Nanobody Steps Against a GYD Domain: Problems and Solutions

The target is a GYD domain superfamily protein from the TACK group, and the binder is a nanobody; both chains are numbered sequentially.

Target sequence: MYFVTLVKFRKKPSKEDFEEFDKLEKEFSKKGLKILQDLYTLGRYDNVMVIEAPDEKTVMSFLLRQSHVVATETLTAIPKEEARRLT
Starting nanobody: QVQLVESGGGLVRPGGSLRLSCAASGSKFYRYDLGWYRQAPGKQRELVARIRTSGSTNYADSVKGRFTISRDNAKNAVYLQMNSLKPEDTAVYYCNADLSRLVREEYWGQGTQVTVSS

The two are predicted to dock like this:
């Protein structure tokens, strides 16, 4: 399944916060979570991720582990070709 | 970028064994599903074995029970243990690292020759 996560920082992330994000990514990769795109953005949001994962609970668990640093909005998504087949 | 280098190919008699290794350069090897593919002359490249980031595996029917794929994320390596080799296993074997079809981020090694003959 694919997800788009819109991120706002609650605080300026420290070096230690980035190291913890890397550790969590490594941990959740064993559960099938893959970060396909990871972009820092200008404007309303600070970061946007495209995530592939088995289910929404895996994504939620990943994001909840970071909730003291980030506030998130997560969209479920499908590729364009899959969307075309929905009529 | 990820660069993949295969090793361990060679000439072996039927019934013999080989262990292929693929070393990756670059970071975050744990992000990728890894695989071994092979291509014999005049044939299409085919999947031999795959190991996902979760550790789950998949094998071509022709190699089940004879070949074992494994990964070592600490060493940035993937392996193929090939036992009970047959002449039909003769091919160039390619290492593959695949993030996702969605973003089409995939890397291939240059290949290593495996020849099984008397």
């Amino acid at each position: 399944m694919y997800f788009v996560t819109l991120v706002k920082f609650r605080k300026k992330p420290s070096k230690e916060d980035f190291e913890e994000f890397d550790k969590l990514e490594k941990e959740f990769s064993k559960k099938g979570l893959k970060i396909l795109q990871d972009l820092y953005t200008l404007g309303r949001y600070d970061n946007v991720m495209v995530i592939e994962a088995p289910d929404e609970k895996t994504v939620m668990s990943f994001l909840l582990r970071q909730s003291h640093v980030v506030a998130t909005e997560t969209l479920t998504a499908i590729p364009k070709e899959e969307a075309r087949r929905l009529t | 970028q990820v660069q993949l280098v295969e090793s361990g190919g060679g000439l072996v008699r039927p019934g013999g064994s080989l262990r292929l290794s693929c070393a990756a350069s670059g970071s975050k090897f744990y992000r990728y599903d890894l695989g071994w593919y092979r291509q014999a002359p005049g044939k299409q490249r085919e999947l031999v074995a795959r190991i996902r980031t979760s550790g789950s595996t998949n094998y071509a029917d022709s190699v089940k029970g004879r070949f074992t794929i494994s990964r070592d994320n600490a060493k940035n390596a993937v392996y193929l243990q090939m036992n009970s080799l047959k002449p039909e296993d003769t091919a160039v074997y390619y290492c593959n690292a695949d993030l996702s079809r969605l973003v089409r981020e995939e890397y291939w090694g240059q290949g290593t020759q495996v020849t099984v003959s008397s």

Every structure and every verdict on binding below is computed from a modelled interface, not measured in a laboratory.

1. Problem: What follows when Asp33 to Ile, in the first binding loop (CDR1), is combined with Leu99 to Phe and Leu102 to Ile in the third (CDR3)? In the starting design, the first current lead, Asp33 forms a salt bridge with target Lys34. Leu99 packs against target Leu36 and its backbone hydrogen-bonds to Lys34, while Leu102 packs against target Tyr2, Leu36 and Pro79.
Solution: The variant scores far below the current lead, which stays. No trustworthy pose is predicted, so there are no new contacts to read. Isoleucine cannot supply the charge that Asp33 offers Lys34, which may be part of the loss, but the three edits cannot be separated.

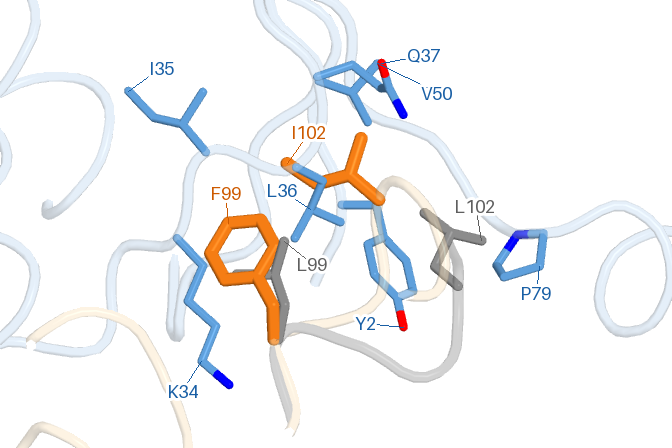
Leu99 to Phe and Leu102 to Ile beside target Tyr2, Leu36 and Pro79, with the old side chains gray, the new ones orange and the target's residues blue; the variant is laid onto the earlier design's pose. The close-ups each come from a single predicted structure, whose polar contacts are dashed; the discussion ignores those that don't recur across predictions.

2. Problem: Can CDR1 and CDR2 both change at once, with Arg31 to Thr and Ser54 to Asn? Arg31 forms a salt bridge with Glu25 on a target helix, and Ser54 only grazes target Ser29 and Lys30.
Solution: Together the edits are predicted to be helpful, by a plain margin, and the variant becomes the current lead. Thr31 now lightly touches target Lys34, and Asn54 grazes Gly32 as well as Ser29 and Lys30. These light contacts do not explain a gain that comes despite a lost salt bridge. Perhaps the smaller, uncharged Thr31 simply sits more easily beside Lys34.

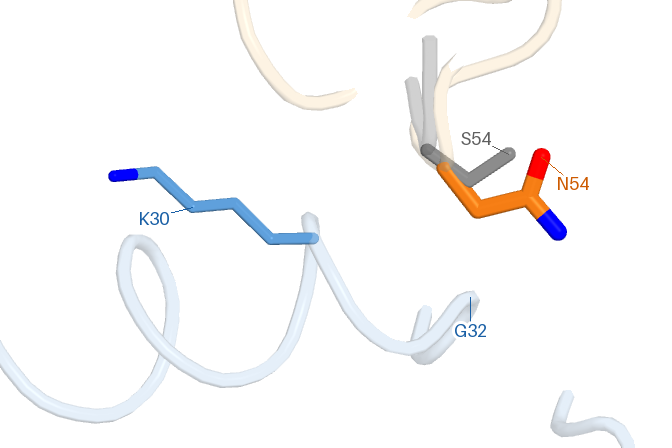
Ser54 to Asn near target Lys30 and Gly32.

3. Problem: What does a large aromatic side chain do at position 31? The edit is Thr31 to Tyr in CDR1, where threonine makes only slight contact with target Lys34.
Solution: The variant is expected to be a much weaker binder, and Thr31 is kept. The model settles on no reliable pose. Since this is the only edit, the loss belongs to it, and the likeliest reason is tyrosine's greater bulk.

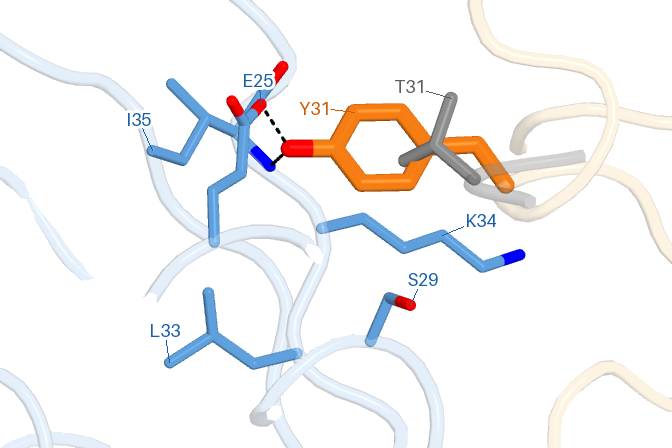
Thr31 to Tyr near target Glu25, Ser29, Leu33, Lys34 and Ile35.

4. Problem: How much side chain does CDR3 need? Ser100 to Gly and Leu102 to Ala both trim it. Ser100 packs against target Leu36 and hydrogen-bonds to Glu52, both on strands, and Leu102 covers Tyr2, Leu36 and Pro79.
Solution: Trimming both is predicted to be severely harmful, so neither edit is carried forward. The variant's placement on the target is too uncertain to give contacts. Both replacements are smaller, leaving less surface to cover the target's greasy patch, though the pair does not show which edit costs more.

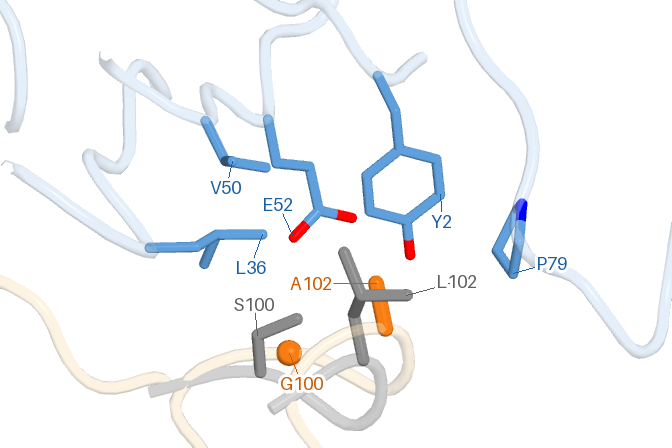
Ser100 to Gly and Leu102 to Ala near target Tyr2, Leu36, Val50, Glu52 and Pro79.

5. Problem: Can one residue change in each binding loop, with Tyr30 to His, Asn54 to Leu and Leu102 to Tyr? Tyr30 packs against target Glu25, Lys26 and Ser29, Asn54 brushes Ser29, Lys30 and Gly32, and Leu102 packs against Tyr2, Leu36 and Pro79.
Solution: The triple variant falls far below the current lead, which is unchanged. Its pose cannot be trusted. Leucine at 54 gives up a polar side chain beside polar and charged target residues, a possible contributor, but no single edit can be blamed.

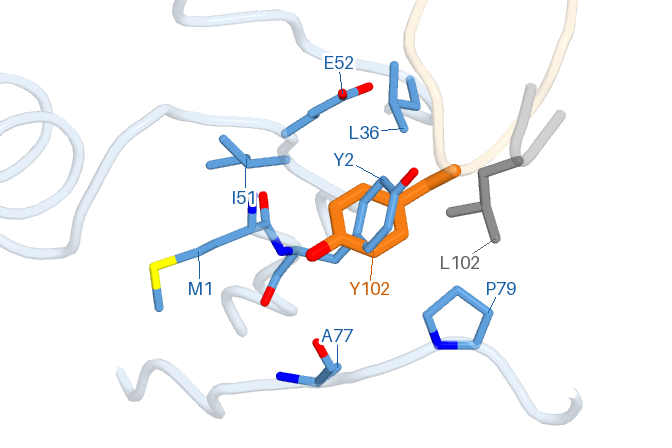
Leu102 to Tyr near target Tyr2, Leu36, Glu52 and Pro79, with the variant laid onto the earlier design's pose.

6. Problem: Will flexible methionine serve in two places, through Tyr30 to Met and Leu99 to Met? Tyr30 lies against target Glu25, Lys26 and Ser29. Leu99 packs against Lys34 and Leu36, with its backbone hydrogen-bonded to Lys34.
Solution: A far weaker binder is expected, and the current lead holds. No dependable interface emerges from the prediction. Methionine lacks tyrosine's aromatic ring, which may matter at position 30, but Leu99 changes too and the blame stays shared.

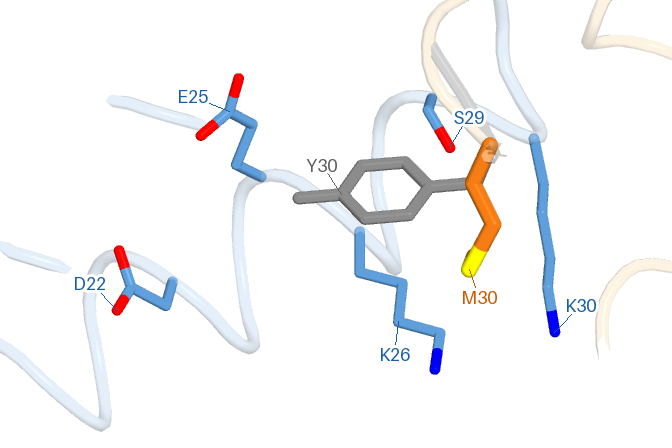
Tyr30 to Met near target Glu25, Lys26, Ser29 and Lys30, with the variant laid onto the earlier design's pose.

7. Problem: What if Tyr30 to His is paired with Leu102 to Lys? Tyr30 still packs against target Glu25, Lys26 and Ser29, and Leu102 still packs against Tyr2, Leu36 and Pro79.
Solution: The two edits are predicted to be very harmful, and the current lead remains in place. The predicted complex is not reliable enough to describe. A charged lysine is a poor match for the greasy surface that Leu102 covers, a likely but not isolated cause.

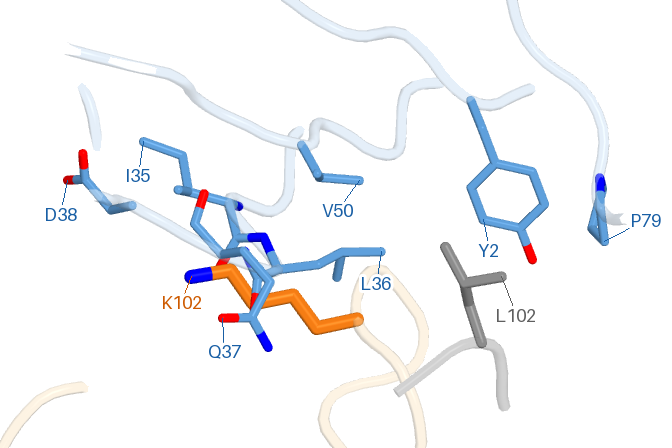
Leu102 to Lys near target Tyr2, Leu36, Gln37 and Pro79, with the variant laid onto the earlier design's pose.

8. Problem: Can CDR1 trade a charge for a bigger ring, with Lys28 to Asn and Tyr30 to Trp? In the current lead Lys28 packs against target Glu25 and forms a salt bridge with it, and Tyr30 packs against Glu25, Lys26 and Ser29.
Solution: The pair scores far below the current lead, so both residues revert. Again the model offers no firm pose. Asparagine is uncharged and cannot replace the salt bridge to Glu25, which may explain some of the loss; the role of Trp30 is left open.

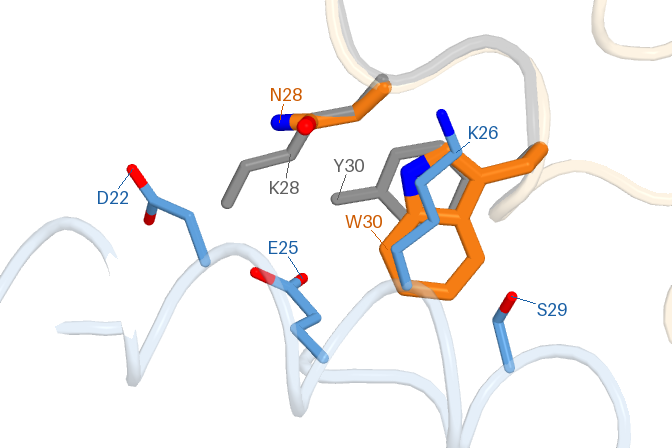
Lys28 to Asn and Tyr30 to Trp near target Asp22, Glu25, Lys26 and Ser29, with the variant laid onto the earlier design's pose.

9. Problem: What does Thr53 to Asn do in CDR2? The threonine side chain hydrogen-bonds to the backbone of target Ser29, at the end of a helix.
Solution: This lone edit is predicted to be strongly helpful, and Asn53 enters the current lead. Its side chain hydrogen-bonds to the backbone of both Ser29 and Leu33, a further hydrogen bond reaches Ser29, and the residue packs against Gly32 and Lys34. The backbone of Tyr30 also gains a hydrogen bond to Ser29. Asparagine's amide offers more hydrogen-bonding options than threonine's hydroxyl, a probable source of the gain.

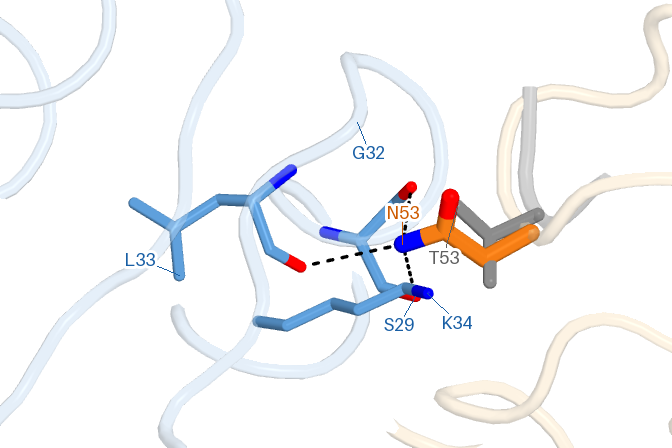
Thr53 to Asn near target Ser29, Gly32, Leu33 and Lys34.

10. Problem: Do larger side chains help in all three loops, through Lys28 to Arg, Asn53 to Trp and Asp98 to Tyr? Lys28 pairs with target Glu25, Asn53 holds Ser29 and Leu33 and packs against Gly32 and Lys34, and Asp98 lightly touches Lys34.
Solution: The variant is expected to bind much more weakly, and the current lead is kept. The nanobody shifts on the target. Arg28 forms salt bridges with Glu25 and Asp38, and Trp53 packs against Ser29, Gly32 and Lys34, but Tyr98 has no lasting contact and Asp33 loses its salt bridge with Lys34. Tryptophan cannot reproduce asparagine's set of hydrogen bonds, which probably contributes.

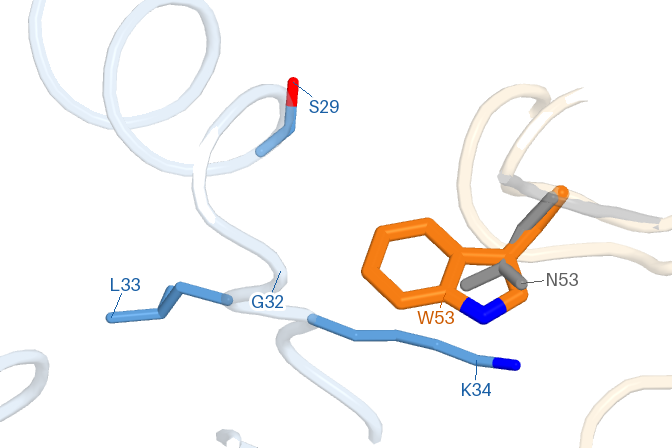
Asn53 to Trp near target Ser29, Gly32, Leu33 and Lys34, with the old binder laid onto the new pose.

11. Problem: Is tryptophan suitable at position 31? Thr31 to Trp is the only edit, and threonine lightly touches target Ser29, Leu33 and Lys34.
Solution: It is predicted to be very harmful, so Thr31 stays. Trp31 does pack against Glu25, Ser29, Leu33, Lys34 and Ile35, yet the backbone hydrogen bond from Tyr30 to Ser29 disappears, as does one from Asn53 to Ser29. Its bulk likely disturbs neighbors that were already well placed, so more contact at one residue is no gain overall.

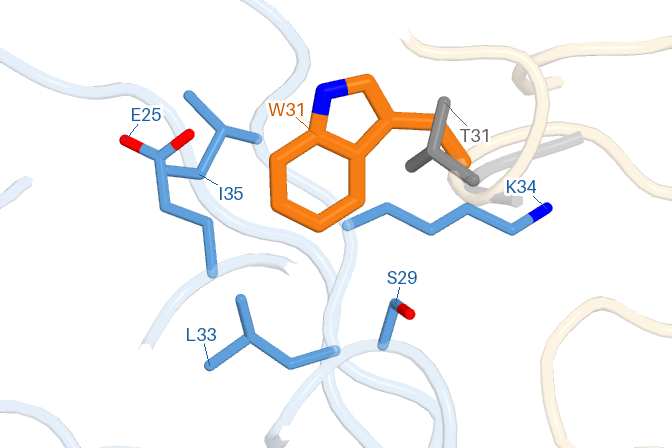
Thr31 to Trp near target Glu25, Ser29, Leu33, Lys34 and Ile35.

12. Problem: What happens with Lys28 to Arg, Thr31 to Tyr and Ser100 to Arg together? Lys28 forms a salt bridge with target Glu25, Thr31 touches Ser29, Leu33 and Lys34 lightly, and Ser100 packs against Leu36 and hydrogen-bonds to Glu52.
Solution: The trio lands far below the current lead, which does not change. No believable pose is found. Tyr31 was already very harmful alone in step 3, in an earlier lead, so its bulk may well be part of the problem here; the other two edits cannot be judged.

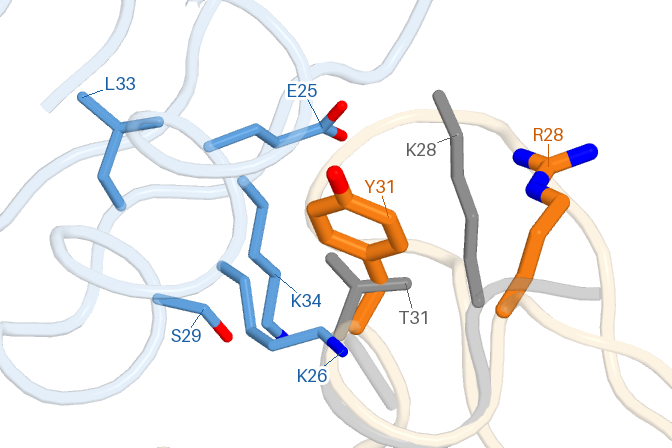
Lys28 to Arg and Thr31 to Tyr near target Glu25, Lys26, Ser29, Leu33 and Lys34, with the variant laid onto the earlier design's pose.

13. Problem: Can CDR3 take more positive character, with Asp98 to His and Leu99 to Lys? Asp98 barely meets target Lys34, whereas Leu99 packs against Lys34 and Leu36 and hydrogen-bonds to Lys34 through its backbone.
Solution: A much weaker binder is expected, and both edits are dropped. The prediction gives no interface worth reading. Lys99 would bring a positive charge close to the target's own Lys34, and that repulsion is a plausible cause, though His98 may share it.

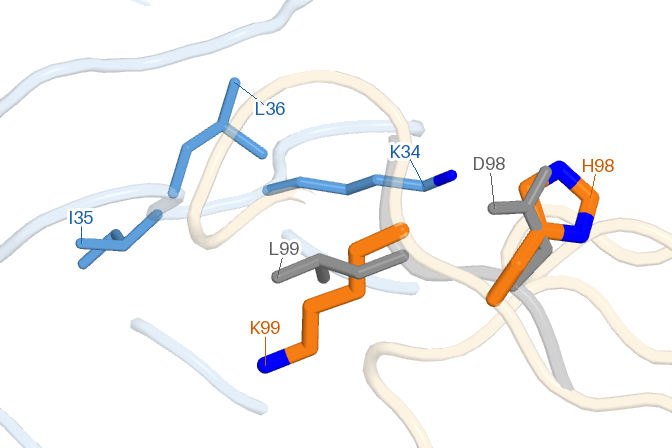
Asp98 to His and Leu99 to Lys near target Lys34, Ile35 and Leu36, with the variant laid onto the earlier design's pose.

14. Problem: Can the polar contacts be pared back with Asp33 to Ser, Asn53 to Val and Asn54 to Ser? Asp33 forms a salt bridge with target Lys34, Asn53 hydrogen-bonds to Ser29 and Leu33, and Asn54 grazes Ser29, Lys30, Lys31 and Gly32.
Solution: The combination is predicted to be deeply harmful, and the current lead survives intact. How the variant would sit is unclear. Valine's side chain cannot hydrogen-bond, so the network around Ser29 is probably weakened, but Asp33 and Asn54 change as well.

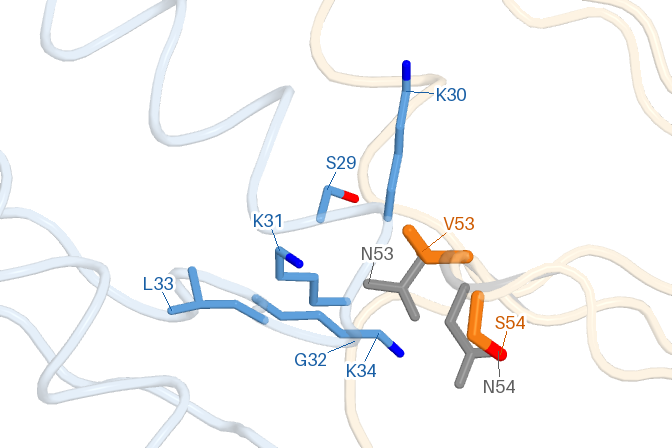
Asn53 to Val and Asn54 to Ser near target Ser29, Lys30, Gly32, Leu33 and Lys34, with the variant laid onto the earlier design's pose.

15. Problem: What is Ser100 worth by itself? Ser100 to Gly is the sole edit, in CDR3, where serine packs against target Leu36 and hydrogen-bonds to Glu52.
Solution: The variant scores far below the current lead, and Ser100 is retained. Gly100 keeps no lasting contact with the target. Glycine has no side chain to offer, which likely accounts for the loss, and here no other edit clouds the reading.

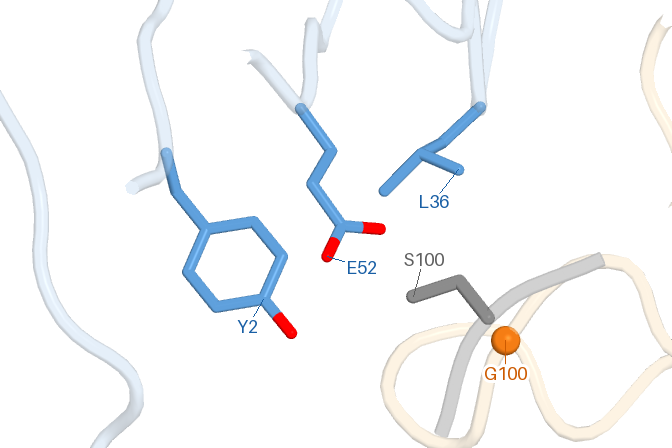
Ser100 to Gly near target Tyr2, Leu36 and Glu52.

16. Problem: How do Tyr30 to Lys, Asn54 to Asp and Leu102 to Phe fare together? Tyr30 packs against target Glu25, Lys26 and Ser29 and its backbone hydrogen-bonds to Ser29. Asn54 grazes the stretch from Ser29 to Gly32, and Leu102 packs against Tyr2, Leu36 and Pro79.
Solution: They are expected to weaken binding greatly, so the current lead stands. The modelled pose is not dependable. Phenylalanine is larger than leucine and may not fit the same space, but the three effects remain tangled.

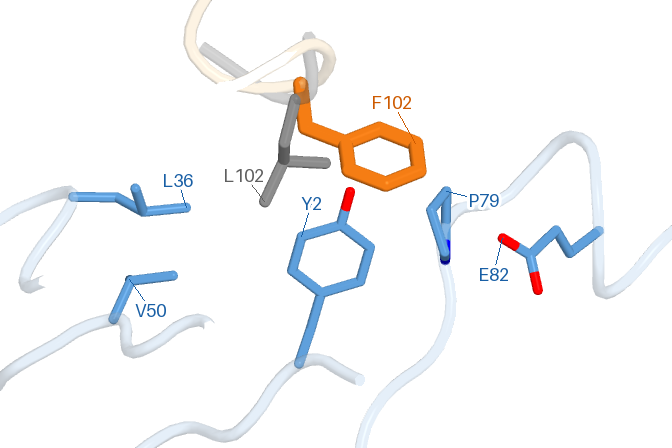
Leu102 to Phe near target Tyr2, Leu36, Val50 and Pro79, with the variant laid onto the earlier design's pose.

17. Problem: What do Tyr30 to Trp, Asn54 to Asp and Arg104 to Lys do as a set? Tyr30 has the contacts given in step 16, Asn54 lightly touches target Ser29, Lys30, Lys31 and Gly32, and Arg104, in CDR3, has no steady contact.
Solution: The set is predicted to be helpful, a plain gain, and becomes the current lead. Trp30 and Asp54 keep the contacts of the residues they replace, and Lys104 still touches nothing steadily, so the contacts do not explain the improvement. Asp54's negative charge near Lys30 and Lys31 is one possible reason, but no edit can claim the credit.

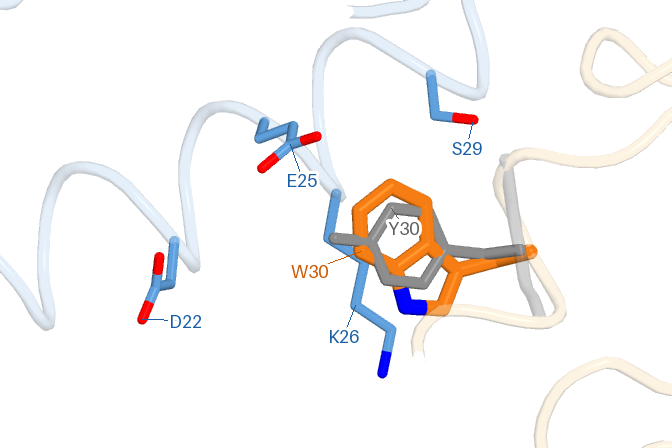
Tyr30 to Trp near target Asp22, Glu25, Lys26 and Ser29.

18. Problem: Does position 53 still matter in this new setting? Asn53 to Thr is the only edit, and Asn53 hydrogen-bonds to target Ser29 and Leu33 while packing against Gly32 and Lys34.
Solution: The variant scores below the current lead, a plain loss, and Asn53 stays. Thr53 keeps only a side-chain hydrogen bond to the backbone of Ser29, and the backbone hydrogen bond from Trp30 to Ser29 also goes. Threonine's smaller hydrogen-bonding capacity is the likely reason.

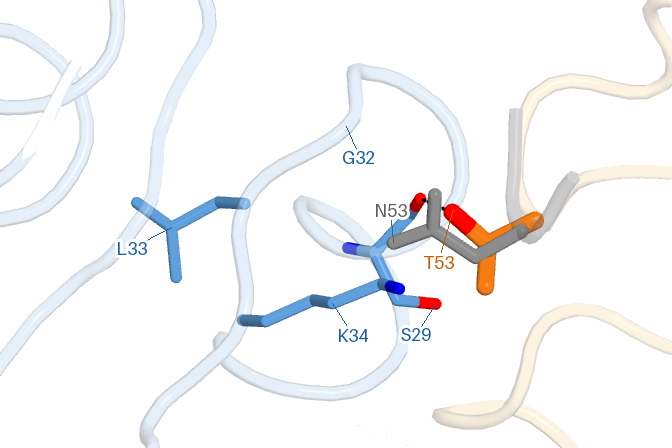
Asn53 to Thr near target Ser29, Gly32, Leu33 and Lys34.

The best design overall is the one from step 17. It differs from the start by Tyr30 to Trp, Arg31 to Thr, Thr53 to Asn, Ser54 to Asp and Arg104 to Lys, and it scores far above it.

Best design: QVQLVESGGGLVRPGGSLRLSCAASGSKFWTYDLGWYRQAPGKQRELVARIRNDGSTNYADSVKGRFTISRDNAKNAVYLQMNSLKPEDTAVYYCNADLSRLVKEEYWGQGTQVTVSS

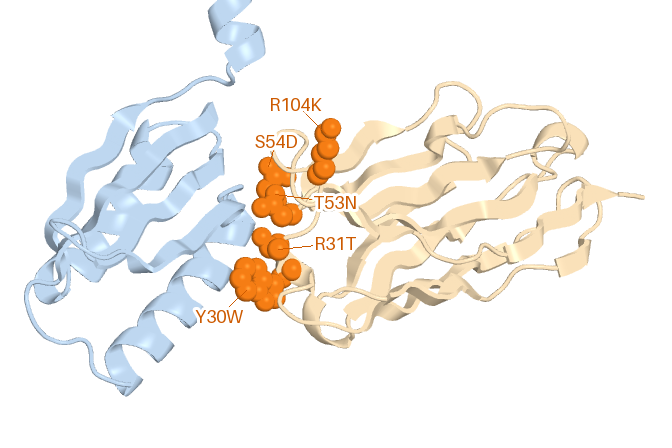
The whole complex, with the target pale blue, the binder pale orange and the side chains that differ from the start shown as orange spheres.

What does this target want from a binder? The predictions favor asparagine at 53, whose hydrogen bonds gather Ser29 and Leu33; threonine there is weaker in both settings tested. They favor serine at 100, since glycine alone costs a great deal, and a small residue at 31, since tyrosine and tryptophan each fail alone.

Other lessons are less certain because the edits came in groups. Leucine at 99 and 102 suits the greasy patch around Leu36, and every replacement tried sits in a failed combination. The same holds for Asp33, which pairs with Lys34, and Lys28, which pairs with Glu25. Position 30 seems to want a large aromatic residue, tyrosine or tryptophan, and position 54 a polar one, with asparagine and aspartate both found in leads. The predictions advise against bulk at 31, lost hydrogen bonds at 53, and trimming at 100. More tentatively, they also advise against added positive charge beside Lys34 and charged side chains against the greasy patch.